# Mutating a minibinder against N-acetylmuramoyl-L-alanine amidase

The target was an N-acetylmuramoyl-L-alanine amidase from Pseudomonadota.

Target sequence: MDENERAGHTGVSLWAGRTNLNDTAIGIEIVNKAGYANGKMIFPLFNDNQVDAVKELALNIIQRYPDMSPTNIVGHSDIAIGRKSDPGAAFPWKKLYDTGIGAWYEEEIKQKYMEQFKNKIPAKTEIVKKLKSYGYDVSQAANNSDYTKLIRAFQLHFRQSNYDGIIDVETVAILYALVEKYFS

Starting minibinder: MSSDSRSRSRIFLFMSKEDVEDLLESVLENEDLDVEEAESEDGDPGVYVYLSAGDDPDDQVYLIFFLN

The two are predicted to dock like this:
């Protein structure tokens, strides 16, 4: 029996190839109506008290377990690609990063890749390799609809101004900057 | 359209099972925390720890310890 066939993991994504045997997760849940309404994604703001509570809690965990990589602090949408959209485009990932929580790209490195790619975006196969290196489940990326969902998941986290799921120069530049920072 | 009670947002901190269990043990020793067993809407069994961010019920934050 092929182990891949045994995975009834439709609707379950693996972050960075993790298994239930040696690695798991802590979830932080917050009351917020991020999701779908009237057939479109709705991302309400998080109030300051919620954000402060998340920051305090996450910092305490990070300080207790300093070997945890900042790239392993991700949203539900990062791991449940195409099934979940929370915490959504209103979640303040950059502000959390500024306090020491999670991963973010360096603006200068993003701009370097913006210039490099302005007339030629890398091939899809190279983009998919970078997403895999970062931790995304790319097992479905050959399918165009699933590729769109994968790109949208990345944008919901790292390019929240526009999460249409369409690859562009900025999205690729951010991805390359992140991989350079954390995985080179 | 879901009600407000079903609209929760989640982030994950992935770490070793040993570290997750270590933190859970420390939390369970804290008598001031409310602890409930629950499953997420995705069917992931876990232990919820109810944390208050203030007096407003809408400011509540939850920890979920995924043990499987």
């Amino acid at each position: 029996m092929d182990e891949n066939e045994r995975a009834g993991h439709t609707g379950v994504s693996l972050w960075a190839g993790r298994t239930n045997l040696n690695d798991t997760a802590i979830g932080i849940e917050i009351v917020n109506k991020a999701g779908y309404a009237n057939g479109k994604m709705i991302f309400p703001l998080f109030n300051d008290n919620q954000v402060d509570a998340v920051k305090e809690l996450a910092l305490n965990i990070i300080q207790r377990y300093p070997d945890m990589s900042p790239t392993n602090i991700v949203g539900h949408s990062d791991i449940a690609i195409g099934r979940k959209s929370d915490p959504g485009a209103a979640f303040p990932w950059k502000k959390l990063y500024d306090t020491g929580i999670g991963a973010w790209y360096e603006e200068e490195i993003k701009q370097k890749y913006m210039e490099q790619f302005k007339n030629k975006i890398p091939a899809k196969t190279e983009i998919v390799k970078k997403l895999k290196s970062y931790g995304y489940d790319v097992s479905q990326a050959a399918n165009n609809s699933d590729y769109t969902k994968l790109i949208r998941a990345f944008q919901l986290h790292f390019r929240q101004s526009n999460y249409d799921g369409i690859i562009d120069v900025e999205t690729v530049a951010i991805l390359y900057a992140l991989v350079e920072k954390y995985f080179s | 359209m879901s009600s407000d009670s079903r609209s929760r947002s989640r982030i994950f901190l992935f770490m070793s099972k040993e570290d997750v269990e270590d933190l859970l043990e420390s939390v369970l020793e804290n008598e001031d925390l409310d602890v409930e067993e629950a499953e997420s809407e995705d069917g992931d069994p876990g232990v919820y720890v109810y944390l208050s961010a203030g007096d407003d019920p809408d400011d509540q934050v939850y920890l979920i310890f995924f043990l499987n």

All structures here were computer models, and the binding outcomes were predicted from them rather than measured.

## The paired strands and their neighbors

Round 1 changed the binder's Asp4 to Phe, Ser7 to Thr and Ile64 to Leu, a combination predicted to be neutral. Position 4, in a loop, made no steady contact either way. On the first strand, Thr7 kept the backbone hydrogen bond to target Asn32 and touched Ala34 instead of Lys33. On the fourth, Leu64 stayed against target Gly27 but left Glu29. The starting design remained the best design so far.

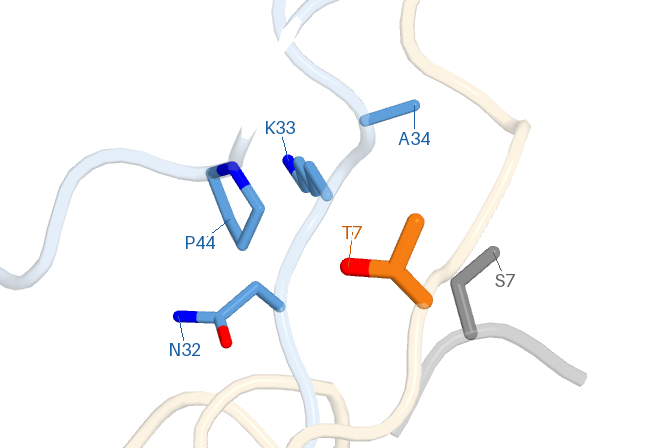
Ser7 to Thr near target Asn32, Lys33 and Ala34, with the old side chain gray, the new one orange and target residues blue. Dashes in these pictures mark polar contacts in a single prediction; the text follows the consensus of the predictions, so the two can differ.

In round 2, Leu51 to Lys on the third strand left predicted binding unchanged and was not kept. A hydrophobic contact with target Leu57 gave way to a salt bridge with target Glu56, perhaps an even trade.

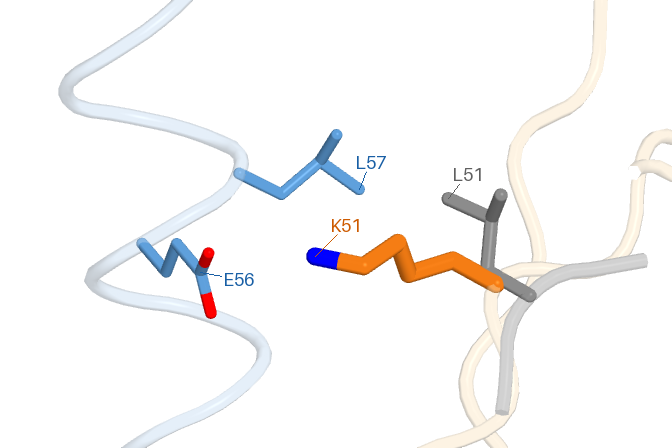
Leu51 to Lys beside target Glu56 and Leu57.

Round 3 combined Arg10 to Val, Leu23 to Arg and Phe65 to Tyr. Predicted binding was weaker, and all three were dropped. Val10 kept its backbone bonds but could not form the salt bridge to target Glu29. In the helix, Arg23 hydrogen-bonded to target Asn60 but lost the packing against Ile61 and Arg64. Tyr65 of the binder still touched target Ile26. No single mutation could be blamed.

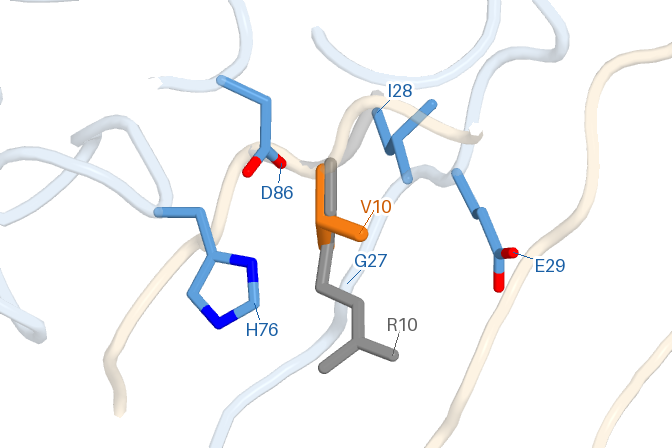
Arg10 to Val near target Glu29, His76 and Asp86.

Round 4 tried Leu13 to Glu, and predicted affinity decreased sharply, ruling it out. This first-strand leucine had nestled among target Ile28, Ile61, Met68 and Ile73. The variant could not be reliably placed on the target, probably because burying a charge among such nonpolar side chains is costly.

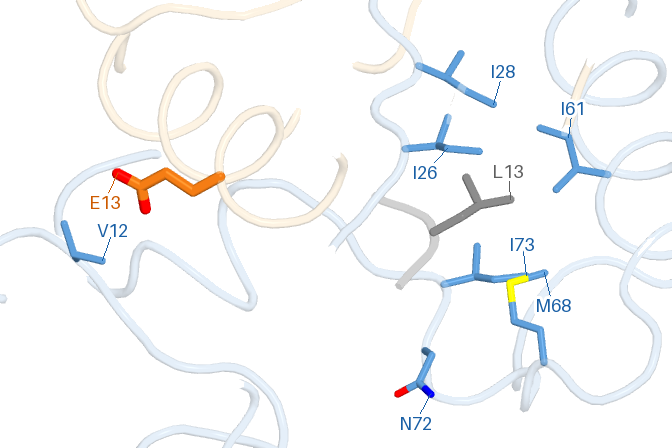
Leu13 to Glu, overlaid on the earlier pose, among target Ile28, Ile61, Met68 and Ile73.

## Side chains across the binding face

For round 5, Phe14 to Ile, Glu41 to Arg and Leu63 to Ile were together predicted to be neutral and were set aside. The smaller Ile14 still touched target Trp15 and Asn72 but no longer Ala25, Val74 or Ile79. Arg41, in a loop, lost the salt bridge to target Lys84, while Ile63 shifted from target Ile28 to Ile26. Several contacts could evidently go at little net cost.

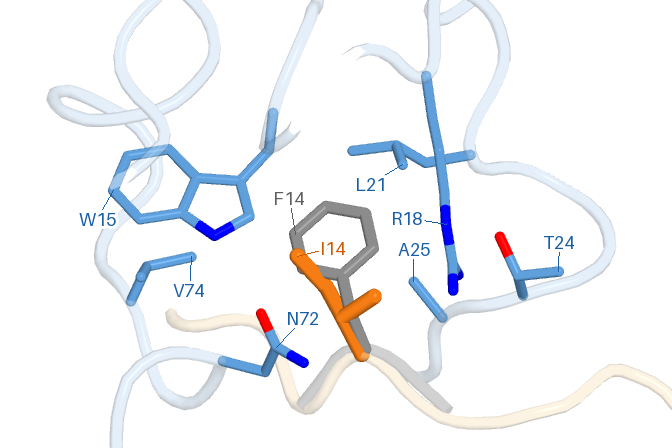
Phe14 to Ile near target Trp15, Ala25, Asn72 and Val74.

Round 6 made Ser26 to Glu, Asp59 to Gln and Leu63 to Ile. Predicted affinity held level, so none was adopted. The binder's Glu26 formed a salt bridge with target Arg64, but its Asp22 lost one to the same arginine, possibly canceling the gain. In a loop, Gln59 traded hydrogen bonds to target Asn47 and Asn49 for packing against Asn47 and Gln50. Ile63 touched only target Leu57.

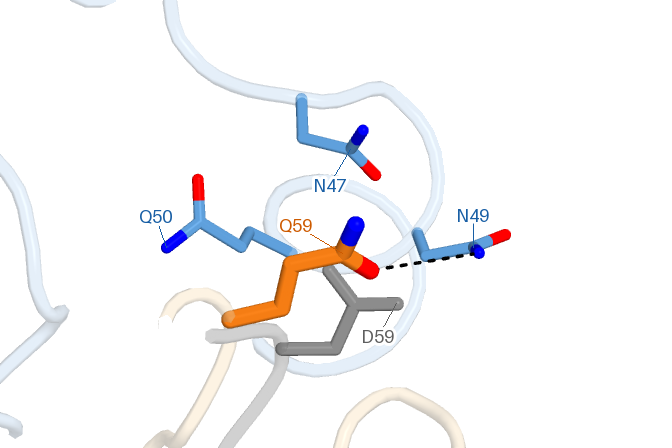
Asp59 to Gln beside target Asn47, Asn49 and Gln50.

Round 7 brought Ser9 to Trp, Leu23 to Glu and Tyr62 to Lys, a set computed to be unfavorable and discarded. Trp9 spread onto more of the target, including Phe43 and Pro44, and Lys62 kept the tyrosine's contacts with target Glu29. Glu23 paired with target Arg64 but left Ile61. As in round 3, a charge replacing Leu23 was a suspect, though it was not tested alone.

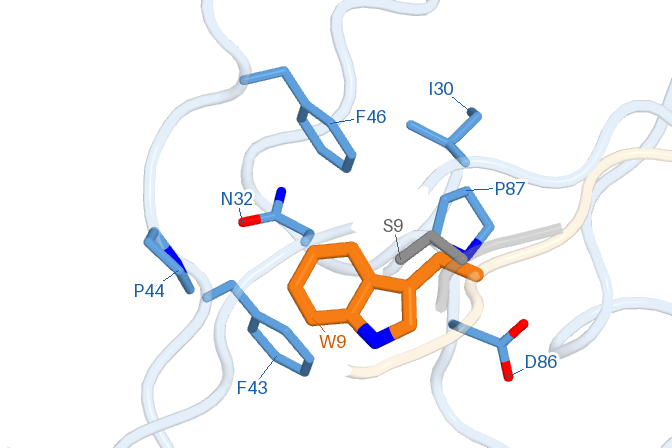
Ser9 to Trp near target Phe43, Pro44, Phe46 and Pro87.

With Arg8 to Lys, Leu13 to Pro and Leu51 to Met in round 8, predicted binding was much weaker, and the set was rejected. No trustworthy complex emerged. Proline was the likeliest cause: it lacks the amide hydrogen used in strand pairing, and Leu13 had paired with the backbone of target Ile26. The other mutations may have contributed.

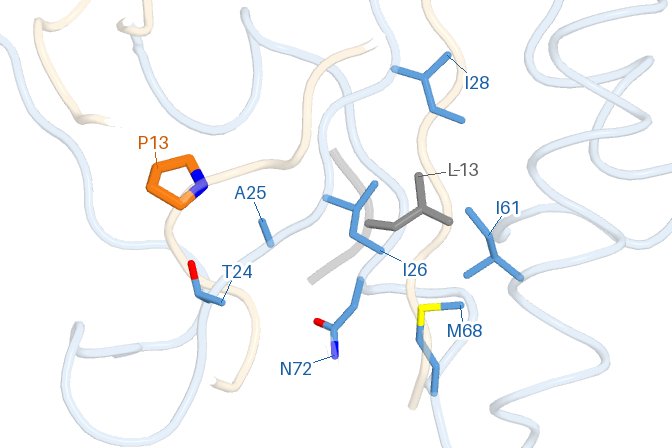
Leu13 to Pro, overlaid on the earlier pose, near target Ile26, Ile28 and Ile61.

In round 9, Leu63 to Gln was predicted to be neutral, leaving the starting design in place. Glutamine kept the contact with target Leu57 and exchanged Ile28 for Ile26. This fourth-strand position seemed tolerant, even of a polar side chain.

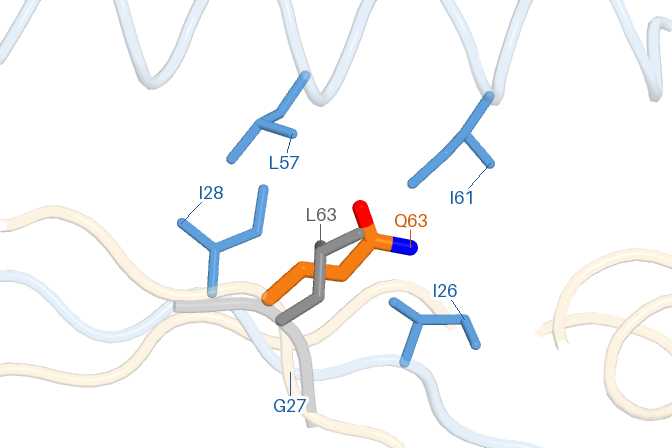
Leu63 to Gln near target Ile26, Ile28 and Leu57.

## The fourth and first strands

Round 10 shortened Ile64 to Val. Predicted affinity increased, making this the best design so far. Valine kept the backbone bond to target Gly27 and the packing against Gly27 and Glu29. Elsewhere, the binder's Leu13 gained contact with target Ile26, while some other contacts lapsed. A smaller β-branched residue may have let the strands settle better, though the local contacts did not explain the gain.

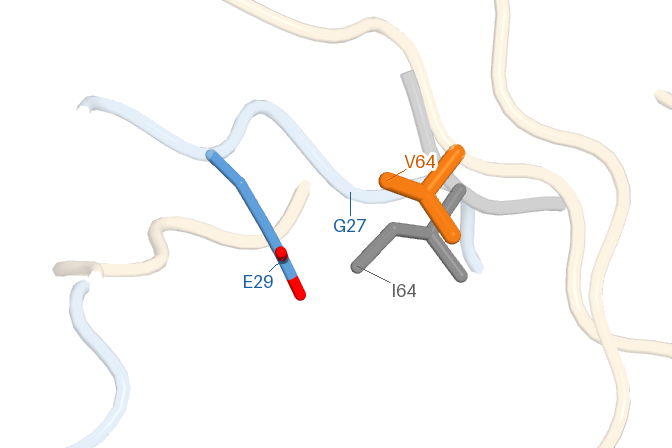
Ile64 to Val beside target Gly27 and Glu29.

Round 11, built on the Val64 design, changed Phe65 to Leu. It was predicted to be deleterious and was not kept. Leucine still touched target Ile26, but the binder's neighboring Phe66 lost its packing against target Ala25 and Ile26. The phenyl ring may have helped hold this end of the strand in position.

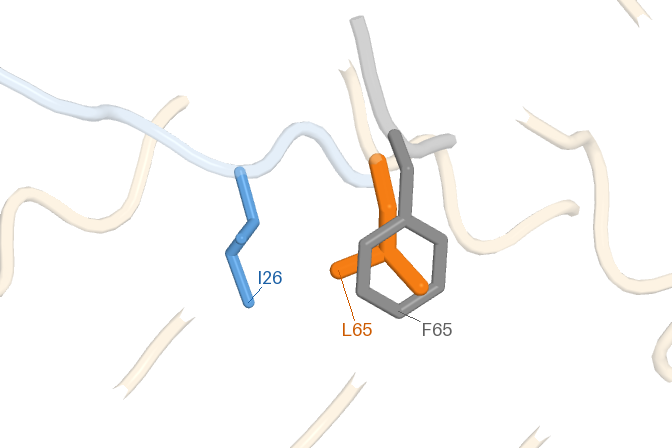
Phe65 to Leu beside target Ile26.

Round 12 introduced Phe12 to His, Lys17 to Arg and Asp19 to Leu. Predicted binding was weaker, and the set was dropped. The more polar His12 stayed against target Ile79 but left His76. In the helix, Arg17 gained a backbone hydrogen bond to target Thr24, and Leu19 kept the contacts with target Tyr65. Lost packing at position 12 was a plausible but unproven cause.

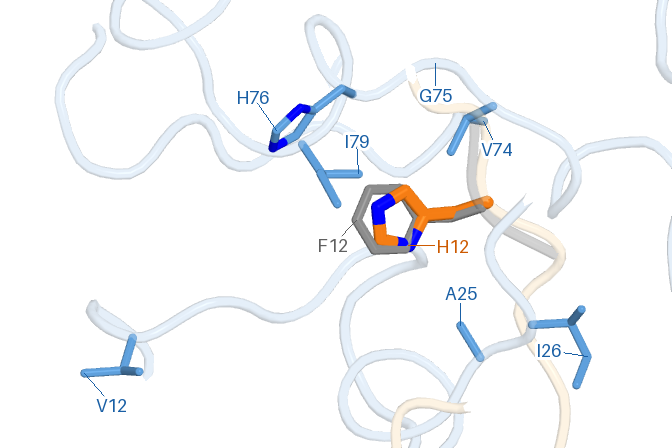
Phe12 to His near target Val74, His76 and Ile79.

Arg8 to Trp, in round 13, made no clear difference to predicted affinity and was not adopted. Tryptophan lay against target Glu29 without the salt bridge, suggesting that this charge pair was dispensable.

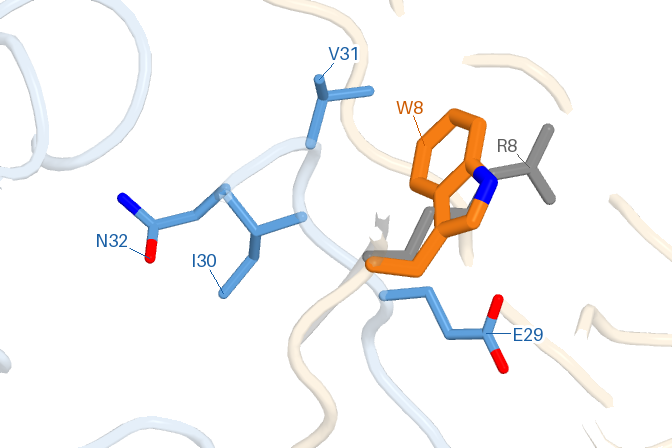
Arg8 to Trp near target Glu29 and Val31.

## The helix, loops and third strand

Round 14 changed Leu23 to Ile, which was computed to be unfavorable and was discarded. Isoleucine still packed against target Ile61 and Tyr65, and added Ile26. However, the backbone hydrogen bonds from binder positions 19 and 23 to target Tyr65 vanished, as did the bond from binder Ser26 to target Arg64. Branching close to the backbone may have shifted the helix, so hydrophobicity alone seemed insufficient.

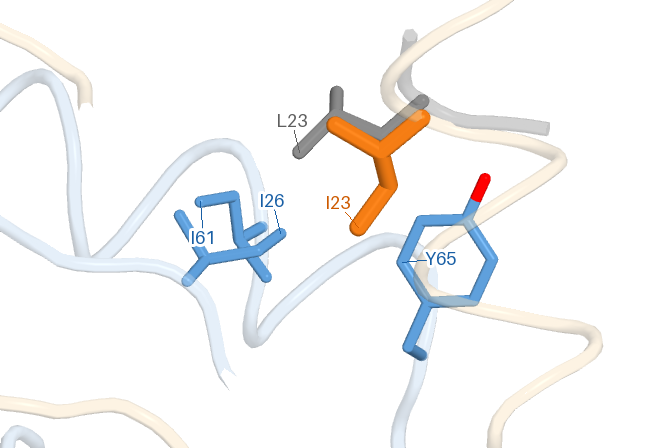
Leu23 to Ile among target Ile26, Ile61 and Tyr65.

In round 15, Ser16 to Val was predicted to be neutral and was left behind. Serine had made no steady contact from this loop, and valine only grazed target Asp23.

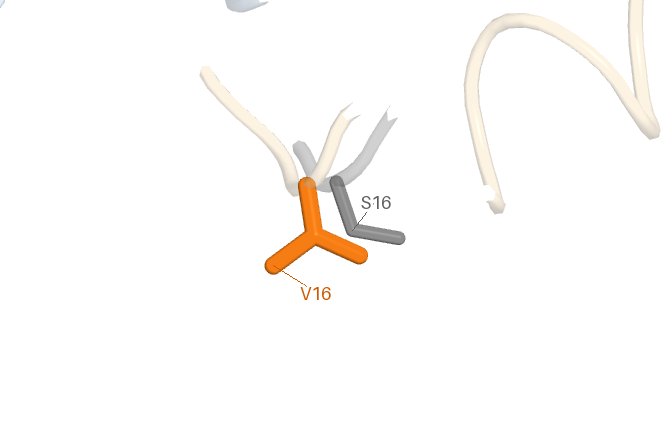
Ser16 to Val, with no target residue close enough to show.

Round 16 combined Asp4 to Ser, Asp19 to Asn and Leu51 to Phe. Predicted binding was stronger, and all three joined Val64 in the best design so far. Ser4 made no steady contact, while Asn19 and Phe51 kept their predecessors' contacts with target Tyr65 and Leu57, respectively. Nearby, binder Ser5 gained a backbone bond to target Ala34, and binder Arg6 touched target Val31. Strand pairing may have been extended, but no one mutation could take the credit.

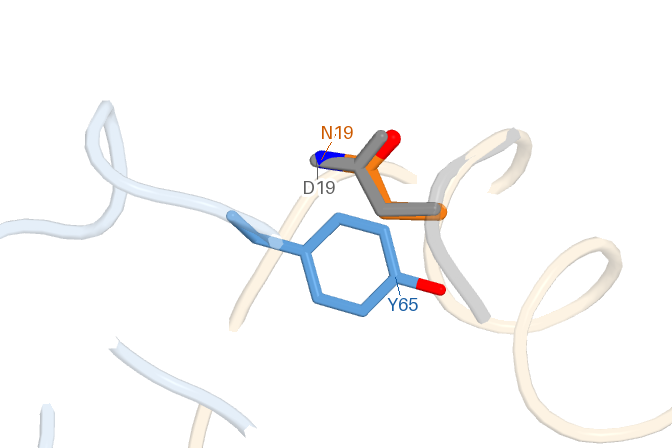
Asp19 to Asn beside target Tyr65.

Round 17 added Val47 to Ile on the third strand. It was predicted to be beneficial and was kept. Neither residue made steady contact with the target, so the interface offered no explanation; better packing within the binder was one possibility.

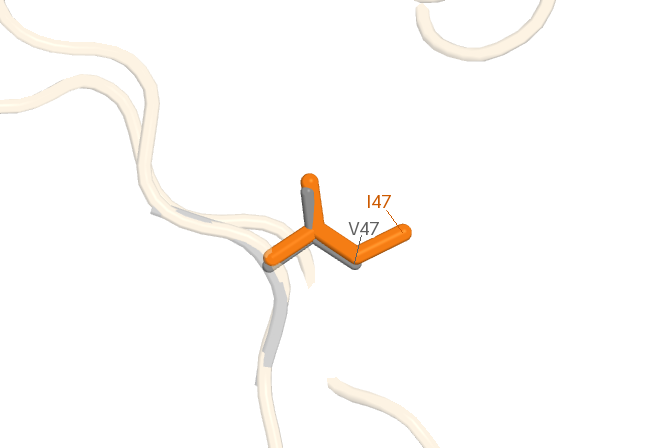
Val47 to Ile, with no target residue close enough to show.

## The whole interface

The best design overall carried Asp4 to Ser, Asp19 to Asn, Val47 to Ile, Leu51 to Phe and Ile64 to Val. Its modeled interface was confident, and its predicted binding was far stronger than that of the starting design.

Final sequence: MSSSSRSRSRIFLFMSKENVEDLLESVLENEDLDVEEAESEDGDPGIYVYFSAGDDPDDQVYLVFFLN

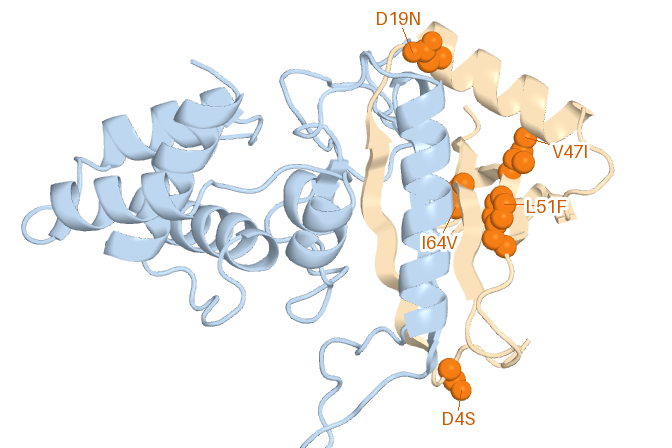
The final complex, with the target pale blue, the binder pale orange and the mutated side chains as orange spheres.

The predictions favored a binder whose first and fourth strands paired with the target's backbone, mainly along Ala25 to Asn32 and Asn72 to His76. Hydrophobic binder side chains filled in around that pairing: Ile11, never mutated, against target Phe91 and Trp93; Phe12 against target His76 and Ile79; and Leu13 among target Ile28, Ile61, Met68 and Ile73. In the helix, leucine was preferred at position 23, against target Ile61 and Tyr65. The fourth strand did best with a compact valine at 64 and phenylalanine at 65.

Binder positions 8, 16, 51 and 63 were more forgiving, and new salt bridges brought no evident predicted gain. The models argued most strongly against a charge at binder position 13, and probably against proline there. They also disfavored isoleucine at 23, leucine at 65 and, less certainly, a charge at 23.